Side-chain replacements in a minibinder for a bacterial ferredoxin-type protein

The target, a bacterial 4Fe-4S ferredoxin-type domain-containing protein: MNRLIFHPNLCVGCFACELACKGEHQLPSGIRWIQVERVERIAGEGKPQLSFQLRVCQHCESAPCVPACPVGAIFQKKGGFILLDGEKCNGCQECLNACPWRAIAFDSARQTASKCNLCVHQAKPRCVTYCPSGALTLALPFDSGLGLPSSEKKSEGNNAQ

The starting binder, 90 residues long: MNFKELKKELEEYNEEFKKASDKEKAKIIKKYAKKYAKMFPKIGGVSREDLALVFIINTLEMTPGKAEDLDKELGEDEYKKAKDRIEKFR

Structure prediction before any mutation:
Amino acid sequence: MNRLIFHPNLCVGCFACELACKGEHQLPSGIRWIQVERVERIAGEGKPQLSFQLRVCQHCESAPCVPACPVGAIFQKKGGFILLDGEKCNGCQECLNACPWRAIAFDSARQTASKCNLCVHQAKPRCVTYCPSGALTLALPFDSGLGLPSSEKKSEGNNAQ
Amino acid sequence: MNFKELKKELEEYNEEFKKASDKEKAKIIKKYAKKYAKMFPKIGGVSREDLALVFIINTLEMTPGKAEDLDKELGEDEYKKAKDRIEKFR
């Protein structure tokens, strides 16, 4: 299944991914399906260091948002995508509370939840296409070809809190 | 045109950039923002140049707040205006 992979050590916080997502999906101002968060921390030698974290739907294998939706608006599609049908959404926001990543947005004007759909209608997520540093990539399923080794990620991303 | 080429050029200027005056830093930043603008999307009221400027500054800037100090040398609050336009559409 396709997965969005974030490499925090390559991110420079230019926000191109947020804006590309907003344009592709016509998101209103203030509604973000992908969000870059700036983090300041003290590196070795006491020097301040700027880093970035990404908040976006993880398309979880056992997604808590699916059973939390009382009207079946959130479901898993073949290929592992977790999708939200805004026409079925009743606006209860139970999915927002259930998401451990806080990756589901609520549109007050429409009274519906919305979230990243991995650009399921595109060959490639727009956030990946417009990431100039290579910090956002799309992992290919193992069965469809060789995926990139994940060894570079294991030493960096585990402590991005 | 690709980001790997841009990163290589920025890394080659790294030590000289750190030692440069703010006026010289602003000149380098403007040069690369203009040169590499086409790598970036154009979305609503945010130009390719806005995103390129923020990307270049954030790549070269090493401490919080320094980019705002450089804005006087960039001229007419260019960095602040780009950030404000991005924030409006984020």
């Amino acid at each position: 299944m396709n997965r969005l992979i974030f490499h925090p050590n390559l991110c420079v916080g230019c926000f191109a991914c947020e804006l590309a997502c907003k344009g592709e999906h016509q998101l209103p101002s203030g509604i973000r399906w992908i969000q870059v968060e700036r983090v300041e921390r003290i590196a070795g030698e006491g020097k301040p260091q700027l880093s970035f974290q990404l908040r976006v739907c993880q398309h979880c294998e056992s997604a808590p948002c699916v059973p939390a939706c009382p009207v079946g608006a959130i479901f898993q599609k073949k290929g592992g995508f977790i999708l939200l049908d805004g026409e079925k959404c009743n606006g209860c926001q139970e999915c927002l509370n259930a998401c451990p990543w806080r990756a589901i947005a609520f549109d007050s004007a429409r009274q519906t939840a919305s979230k990243c759909n991995l650009c399921v209608h595109q060959a490639k997520p727009r956030c990946v296409t417009y990431c100039p540093s290579g910090a956002l990539t799309l992992a290919l399923p193992f069965d469809s070809g060789l995926g990139l080794p994940s060894s570079e990620k294991k030493s960096e991303g585990n402590n991005a809190q | 045109m690709n980001f790997k080429e841009l990163k290589k050029e920025l890394e080659e200027y790294n030590e000289e950039f750190k030692k440069a005056s703010d006026k010289e830093k602003a000149k380098i930043i403007k040069k690369y923002a203009k040169k590499y603008a086409k790598m970036f999307p154009k979305i609503g009221g945010v130009s390719r140049e806005d995103l390129a400027l923020v990307f270049i500054i954030n790549t070269l800037e090493m401490t919080p707040g320094k980019a705002e100090d450089l804005d006087k040398e960039l001229g007419e609050d260019e960095y602040k205006k780009a950030k404000d336009r991005i924030e409006k559409f984020r």

The target site includes the loop from C11 to F15, a helix bearing A16, E18, L19 and K22, and a patch around Y130 and P132, together with R32 and the strand residues R38, E40, L50 and F52. Every structure and binding outcome here is a prediction, with no experimental measurement behind it. Replacements always refer to the binder. Each variant is built on and compared with the current lead, initially the starting binder.

1. Q: K7 in helix 1 grazes target L10, loop residue M62 has no lasting contact, and I86 in helix 6 rests on target F15 and L19. Can I make K7Y+M62E+I86R without worrying about losing binding? A: No, predicted binding drops sharply, and the lead stands. No reliable pose emerges. Arginine may suit the nonpolar F15 and L19 poorly, but any of the replacements could be responsible.

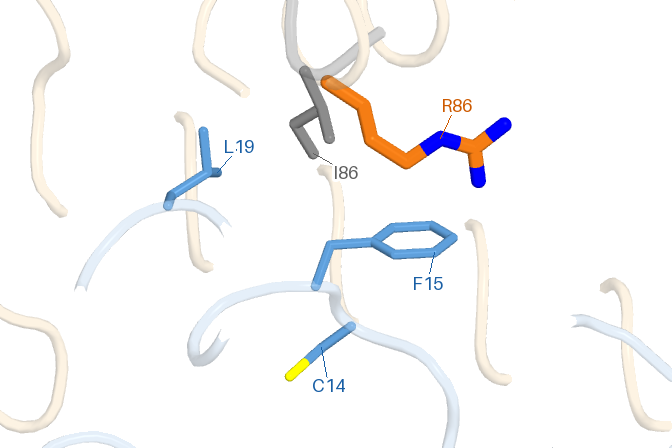
I86R overlaid on the earlier pose beside target C14, F15 and L19, with the old side chain gray, the new one orange and target residues blue. In every panel, a dashed line is a polar contact in that particular model; the text follows the consensus of the predictions, so the two can differ.

2. Q: M39 in helix 3 brushes target Y130, and T59 in helix 4 brushes target V12. Is M39Q+T59H likely to harm binding? A: Yes, it is predicted to be very harmful and is set aside. The binder cannot be placed with confidence. Such faint original contacts explain little, though histidine might crowd V12.

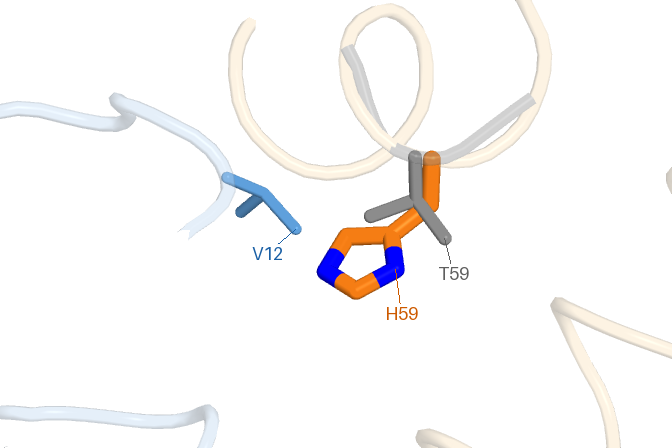
T59H overlaid on the earlier pose near target V12.

3. Q: Loop residue I43 lies against target L19 and G23, and I86 against target F15 and L19. Is I43N+I86F better, worse or a tie? A: Far worse, by prediction, so the lead is unchanged. The pose is uncertain. Asparagine would take nonpolar cover from L19, and a rigid ring may not fit where I86 sits.

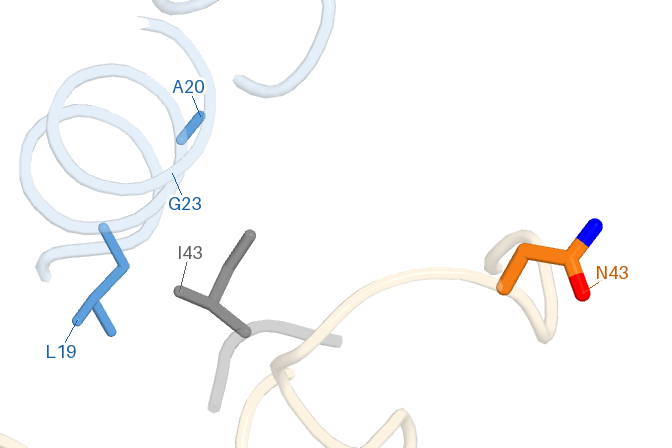
I43N overlaid on the earlier pose, with target L19, A20 and G23.

4. Q: F55 in helix 4 covers target V12, C14 and P132, while loop residue P64 skims target R38. Does F55A+P64N improve binding? A: Yes, predicted binding improves, and this becomes the current lead. A55 keeps only V12, and N64 has no stable contact. The pose shifts: binder F3 trades target P132 for V12, I43 trades target G23 for Y130, L51 leaves target L19, and N58 hydrogen-bonds to target R38. Removing the ring may let the binder settle differently, although a more flexible loop could also contribute.

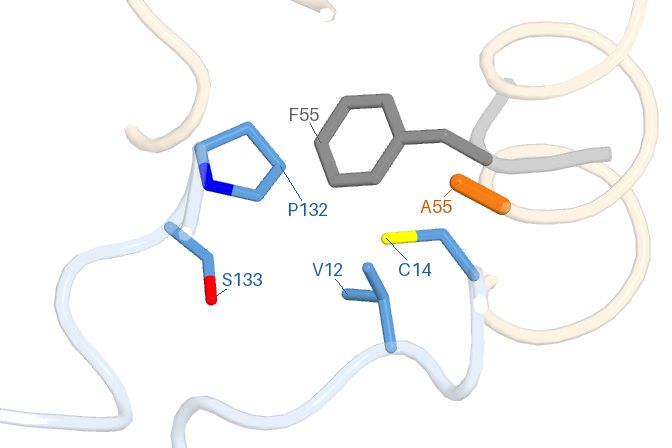
F55A with target V12, C14, P132 and S133.

5. Q: K7 lightly touches target N9. E61 in helix 4 forms a salt bridge with target R38, contacts target L50 and sits near the like-charged target E40. Does K7R+E61Q bind more tightly or more loosely? A: Neither; it is predicted to bind about as well, and the lead stays. R7 only brushes target N9, L10 and V12. Q61 keeps L50 and hydrogen-bonds to R38, so relief from E40's repulsion may offset the lost salt bridge.

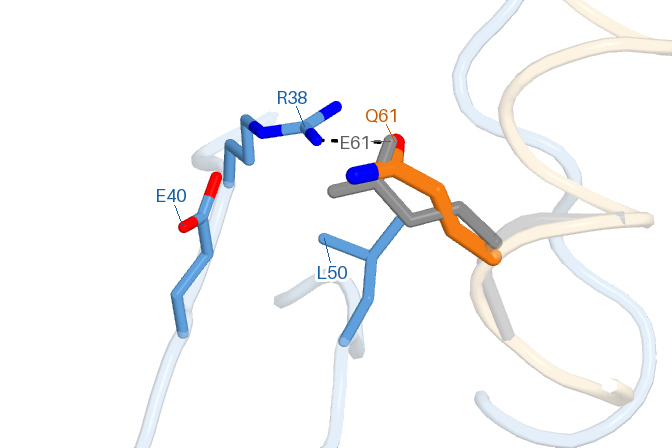
E61Q with target R38, E40 and L50.

6. Q: A55 touches target V12. The terminal R90 lies on target F15 and E18, forms a salt bridge with E18, and hydrogen-bonds through its backbone to the like-charged target R32. Can I make A55F+R90H without losing binding? A: No, a large drop is predicted, and neither replacement is kept. F55 reaches only V12. H90 hydrogen-bonds to target E18, K22 and G30 but gives up F15 and the salt bridge, and binder N58 loses target R38. Renewed bulk at 55, the lost charge, or both may be costly.

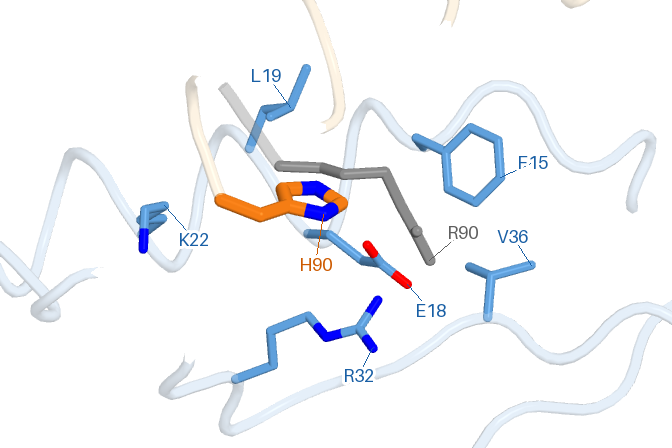
R90H among target F15, E18, L19, K22, R32 and V36.

7. Q: F3 in helix 1 rests on target V12 and S133, and T59 just reaches V12. Is F3Q+T59A likely to be harmful? A: Yes, predicted binding weakens, and the lead holds. Q3 makes no lasting contact, while A59 still grazes V12. Losing the aromatic packing is a plausible cause, despite new contacts such as binder F40 with target C14.

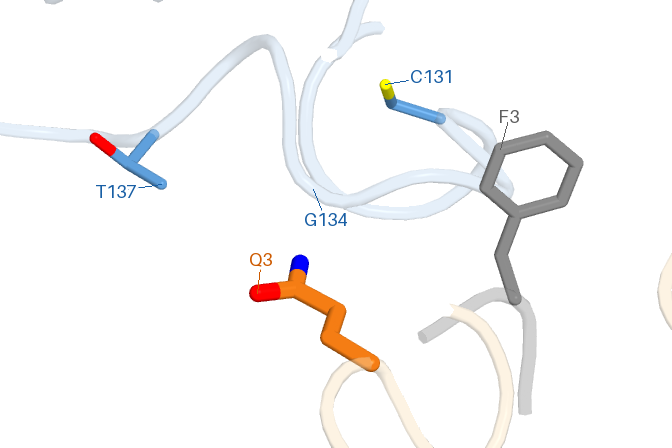
F3Q, with the old binder overlaid on the new pose, and target C131, G134 and T137.

8. Q: E61 pairs with target R38 and touches target L50, while R90 pairs with target E18 and meets target F15 and R32. Is E61V+R90K better, worse or a tie? A: Worse, in the prediction, so it is not adopted. V61 keeps only L50. K90 retains F15 and the salt bridge but loses the backbone hydrogen bond to R32. Binder N58 also loses target R38, and I43 loses target Y130. These scattered losses may add up, with neither replacement singled out.

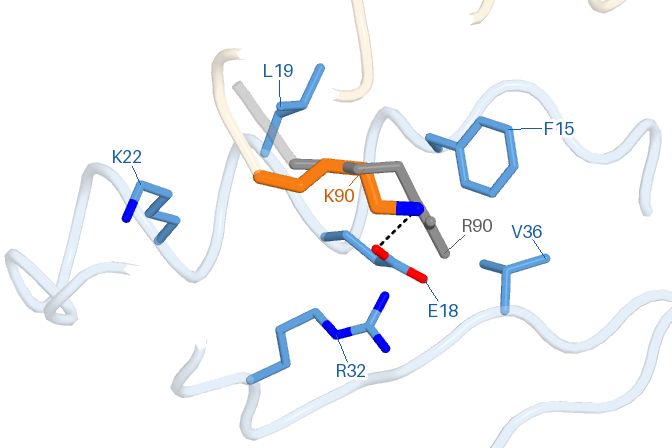
R90K among target F15, E18, L19, K22, R32 and V36.

9. Q: Loop residue F40 rests on target P132, and E61 and R90 hold their salt bridges to target R38 and E18. Does F40Y+E61N+R90S improve binding? A: Yes, binding is predicted to improve, making this the current lead. Y40 spans target C14, A16 and P132. N61 only skims target L50, and S90 makes a backbone hydrogen bond to target K22. Binder M1 gains a backbone hydrogen bond with P132, and F3 and M39 now pack there too. This broader coverage may outweigh the lost salt bridges, though tyrosine's share is not isolated.

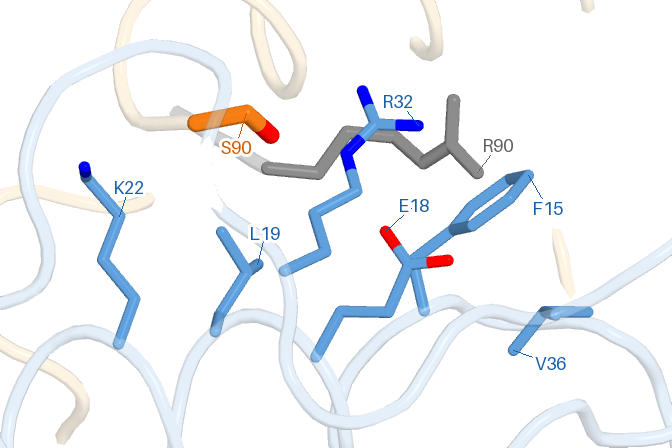
R90S among target F15, E18, L19, K22, R32 and V36.

10. Q: M62 now lies on target L50 and F52, L70 in helix 5 grazes target E40, and I86 rests on target L19. Does M62K+L70F+I86P bind more tightly or more loosely? A: Far more loosely, by prediction, and the lead remains. No dependable pose is found. Lysine would put charge on a nonpolar patch, and proline could disrupt helix 6.

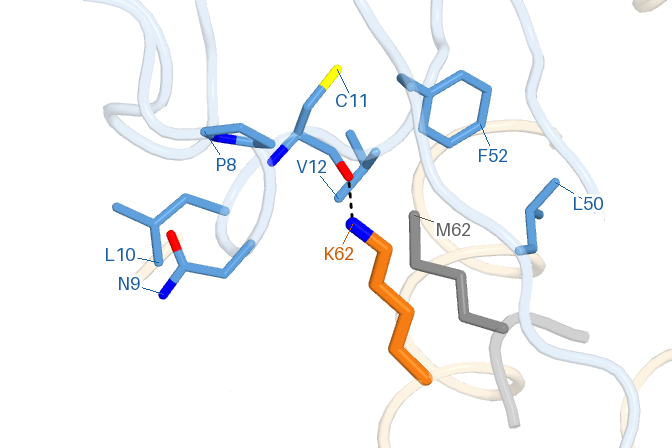
M62K with target P8, N9, L10, C11, V12, L50 and F52.

11. Q: Loop residue K42 makes a backbone hydrogen bond to target Y130, and A55 touches target V12. Can I make K42F+A55L without losing binding? A: No, predicted binding falls steeply, so both are discarded. F42 only brushes Y130, while L55 adds target C14. Binder M1 loses target P132, I43 loses target A16, and E73 loses its salt bridge to target R38. Leucine may wedge the surfaces apart, and the lost bond at 42 may also matter.

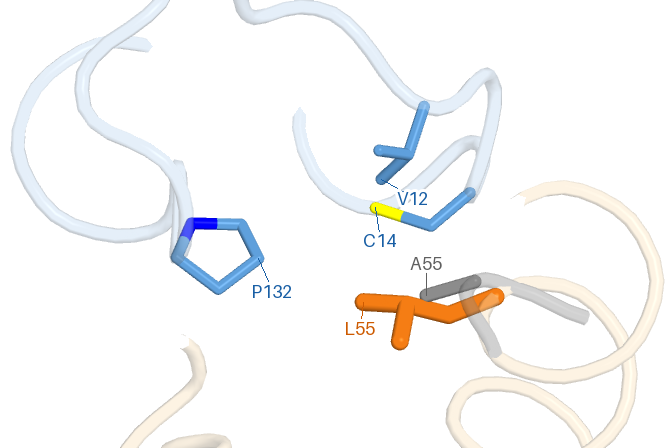
A55L with target V12, C14 and P132.

12. Q: Y40 covers target C14, A16 and P132, and N64 touches target K47. Is Y40L+N64K likely to be harmful? A: Yes, severely so in the prediction, and the lead is retained. L40 keeps only P132, binder M39 loses that proline, and K64 merely grazes target P48. Leucine probably cannot span what the ring covers, and lysine may be unwelcome near K47.

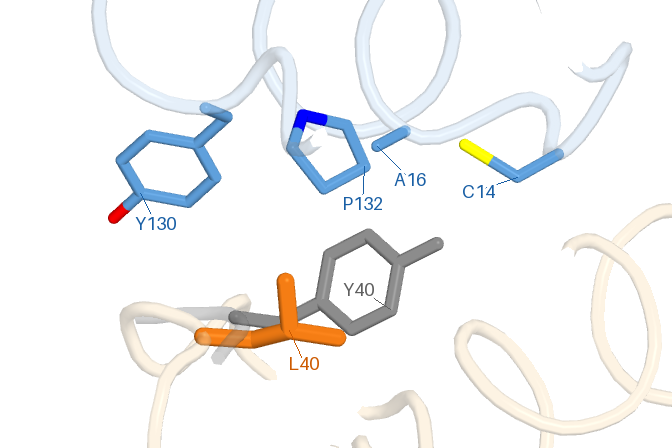
Y40L with target C14, A16, Y130 and P132.

13. Q: Loop residue P41 sits against target Y130, and L70 skims target E40. Is P41V+L70F better, worse or a tie? A: Much worse, as computed, and nothing carries forward. The binder adopts a different pose, in which neither new residue holds a contact. Proline may shape the loop facing Y130, but an effect of L70F cannot be excluded.

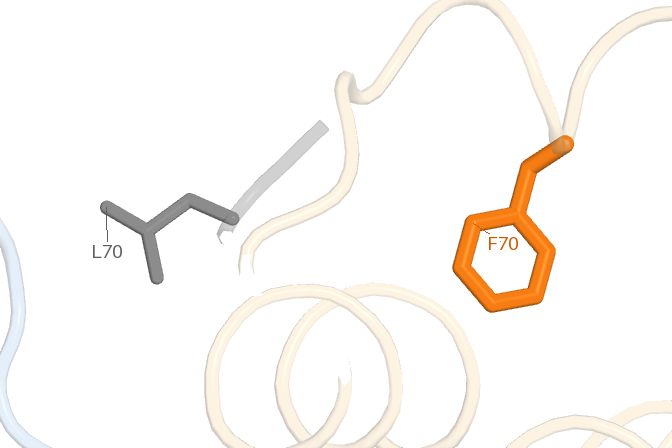
L70F, with the old binder overlaid on the new pose and no target residue close enough to draw.

14. Q: N58 in helix 4 hydrogen-bonds to the backbone of target V12 and G13 and touches target F52, while N64 meets target K47. Does N58Y+N64Q improve binding? A: No, predicted binding declines greatly, and the lead stays. The pose cannot be trusted. A compact amide suits exposed backbone groups, and the much longer tyrosine probably cannot make the same bonds, though N64Q is not tested alone.

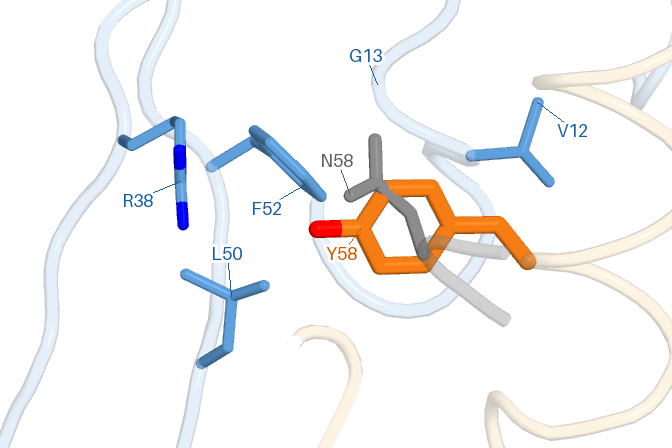
N58Y with target V12, G13, R38, L50 and F52.

15. Q: A55 touches target V12, and A67 in helix 5 has no regular contact. Does A55L+A67K bind more tightly or more loosely? A: Much more loosely, by prediction, so it is dropped. L55 reaches target V12, C14 and P132, and K67 brushes target P48. However, binder M1 and F3 lose P132, and I43 loses target A16. Both A55L variants shed the M1 and I43 contacts, suggesting that bulk here displaces other parts of the binder.

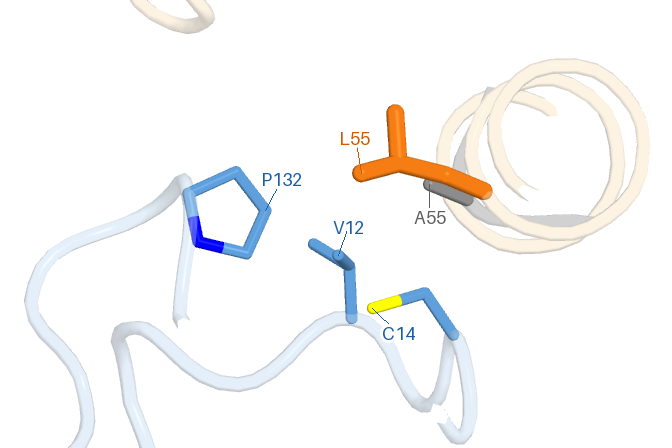
A55L beside target V12, C14 and P132.

16. Q: V54 in helix 4 lies on target C14 and F15, and the backbone of S90 hydrogen-bonds to target K22. Can I make V54I+S90R without losing binding? A: Yes, binding is predicted to improve, and this becomes the current lead. I54 keeps both contacts. R90 regains target F15, the E18 salt bridge and the backbone bond to R32, while keeping K22. Binder E87 pairs with R32, and L51 gains target A16 and L19, although I43 leaves A16 and I86 leaves L19. Fuller packing and restored charge pairing could both contribute.

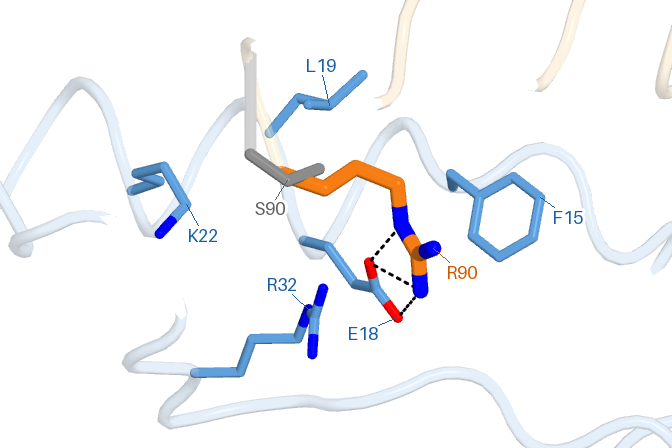
S90R with target F15, E18, L19, K22 and R32.

The best design overall is variant 16, which carries F40Y+V54I+F55A+E61N+P64N and has the original R90 back. It is predicted to bind far better than the starting binder, with a confidently modelled interface.

Its sequence: MNFKELKKELEEYNEEFKKASDKEKAKIIKKYAKKYAKMYPKIGGVSREDLALIAIINTLNMTNGKAEDLDKELGEDEYKKAKDRIEKFR

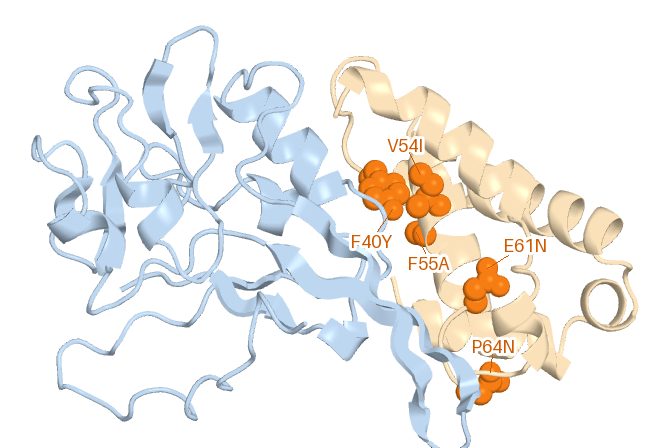
The whole final complex, with the target pale blue, the binder pale orange and side chains that differ from the start as orange spheres.

What does this target want from a binder? Since replacements always come in groups, each preference is an inference. The predictions favor broad, mostly nonpolar cover: aromatic rings at binder 3 and 40 around target P132, proline at 41 against target Y130, and aliphatic side chains at 43, 46, 51, 54 and 86 over target C14, F15, A16 and L19. Binder M62 extends this cover to target V12, L50 and F52.

At the target's V12 and G13, the predictions favor a small residue at binder 55 and asparagine at 58 to bond with the backbone. Binder M1 and K42 add backbone hydrogen bonds to target P132 and Y130. Arginine at binder 90 suits target F15 and E18, and binder E87 and E73 pair with target R32 and R38. The salt bridges from 61 and 90 nevertheless appear dispensable, since one improved variant lacks both.

The predictions disfavor variants that add bulk at 55 or 58, remove the rings at 3, 40 or 41, put polar or charged side chains at 43, 62 or 86, or place proline or phenylalanine at 86. Extra contacts from one side chain appear to be a poor bargain when its neighbors lose theirs.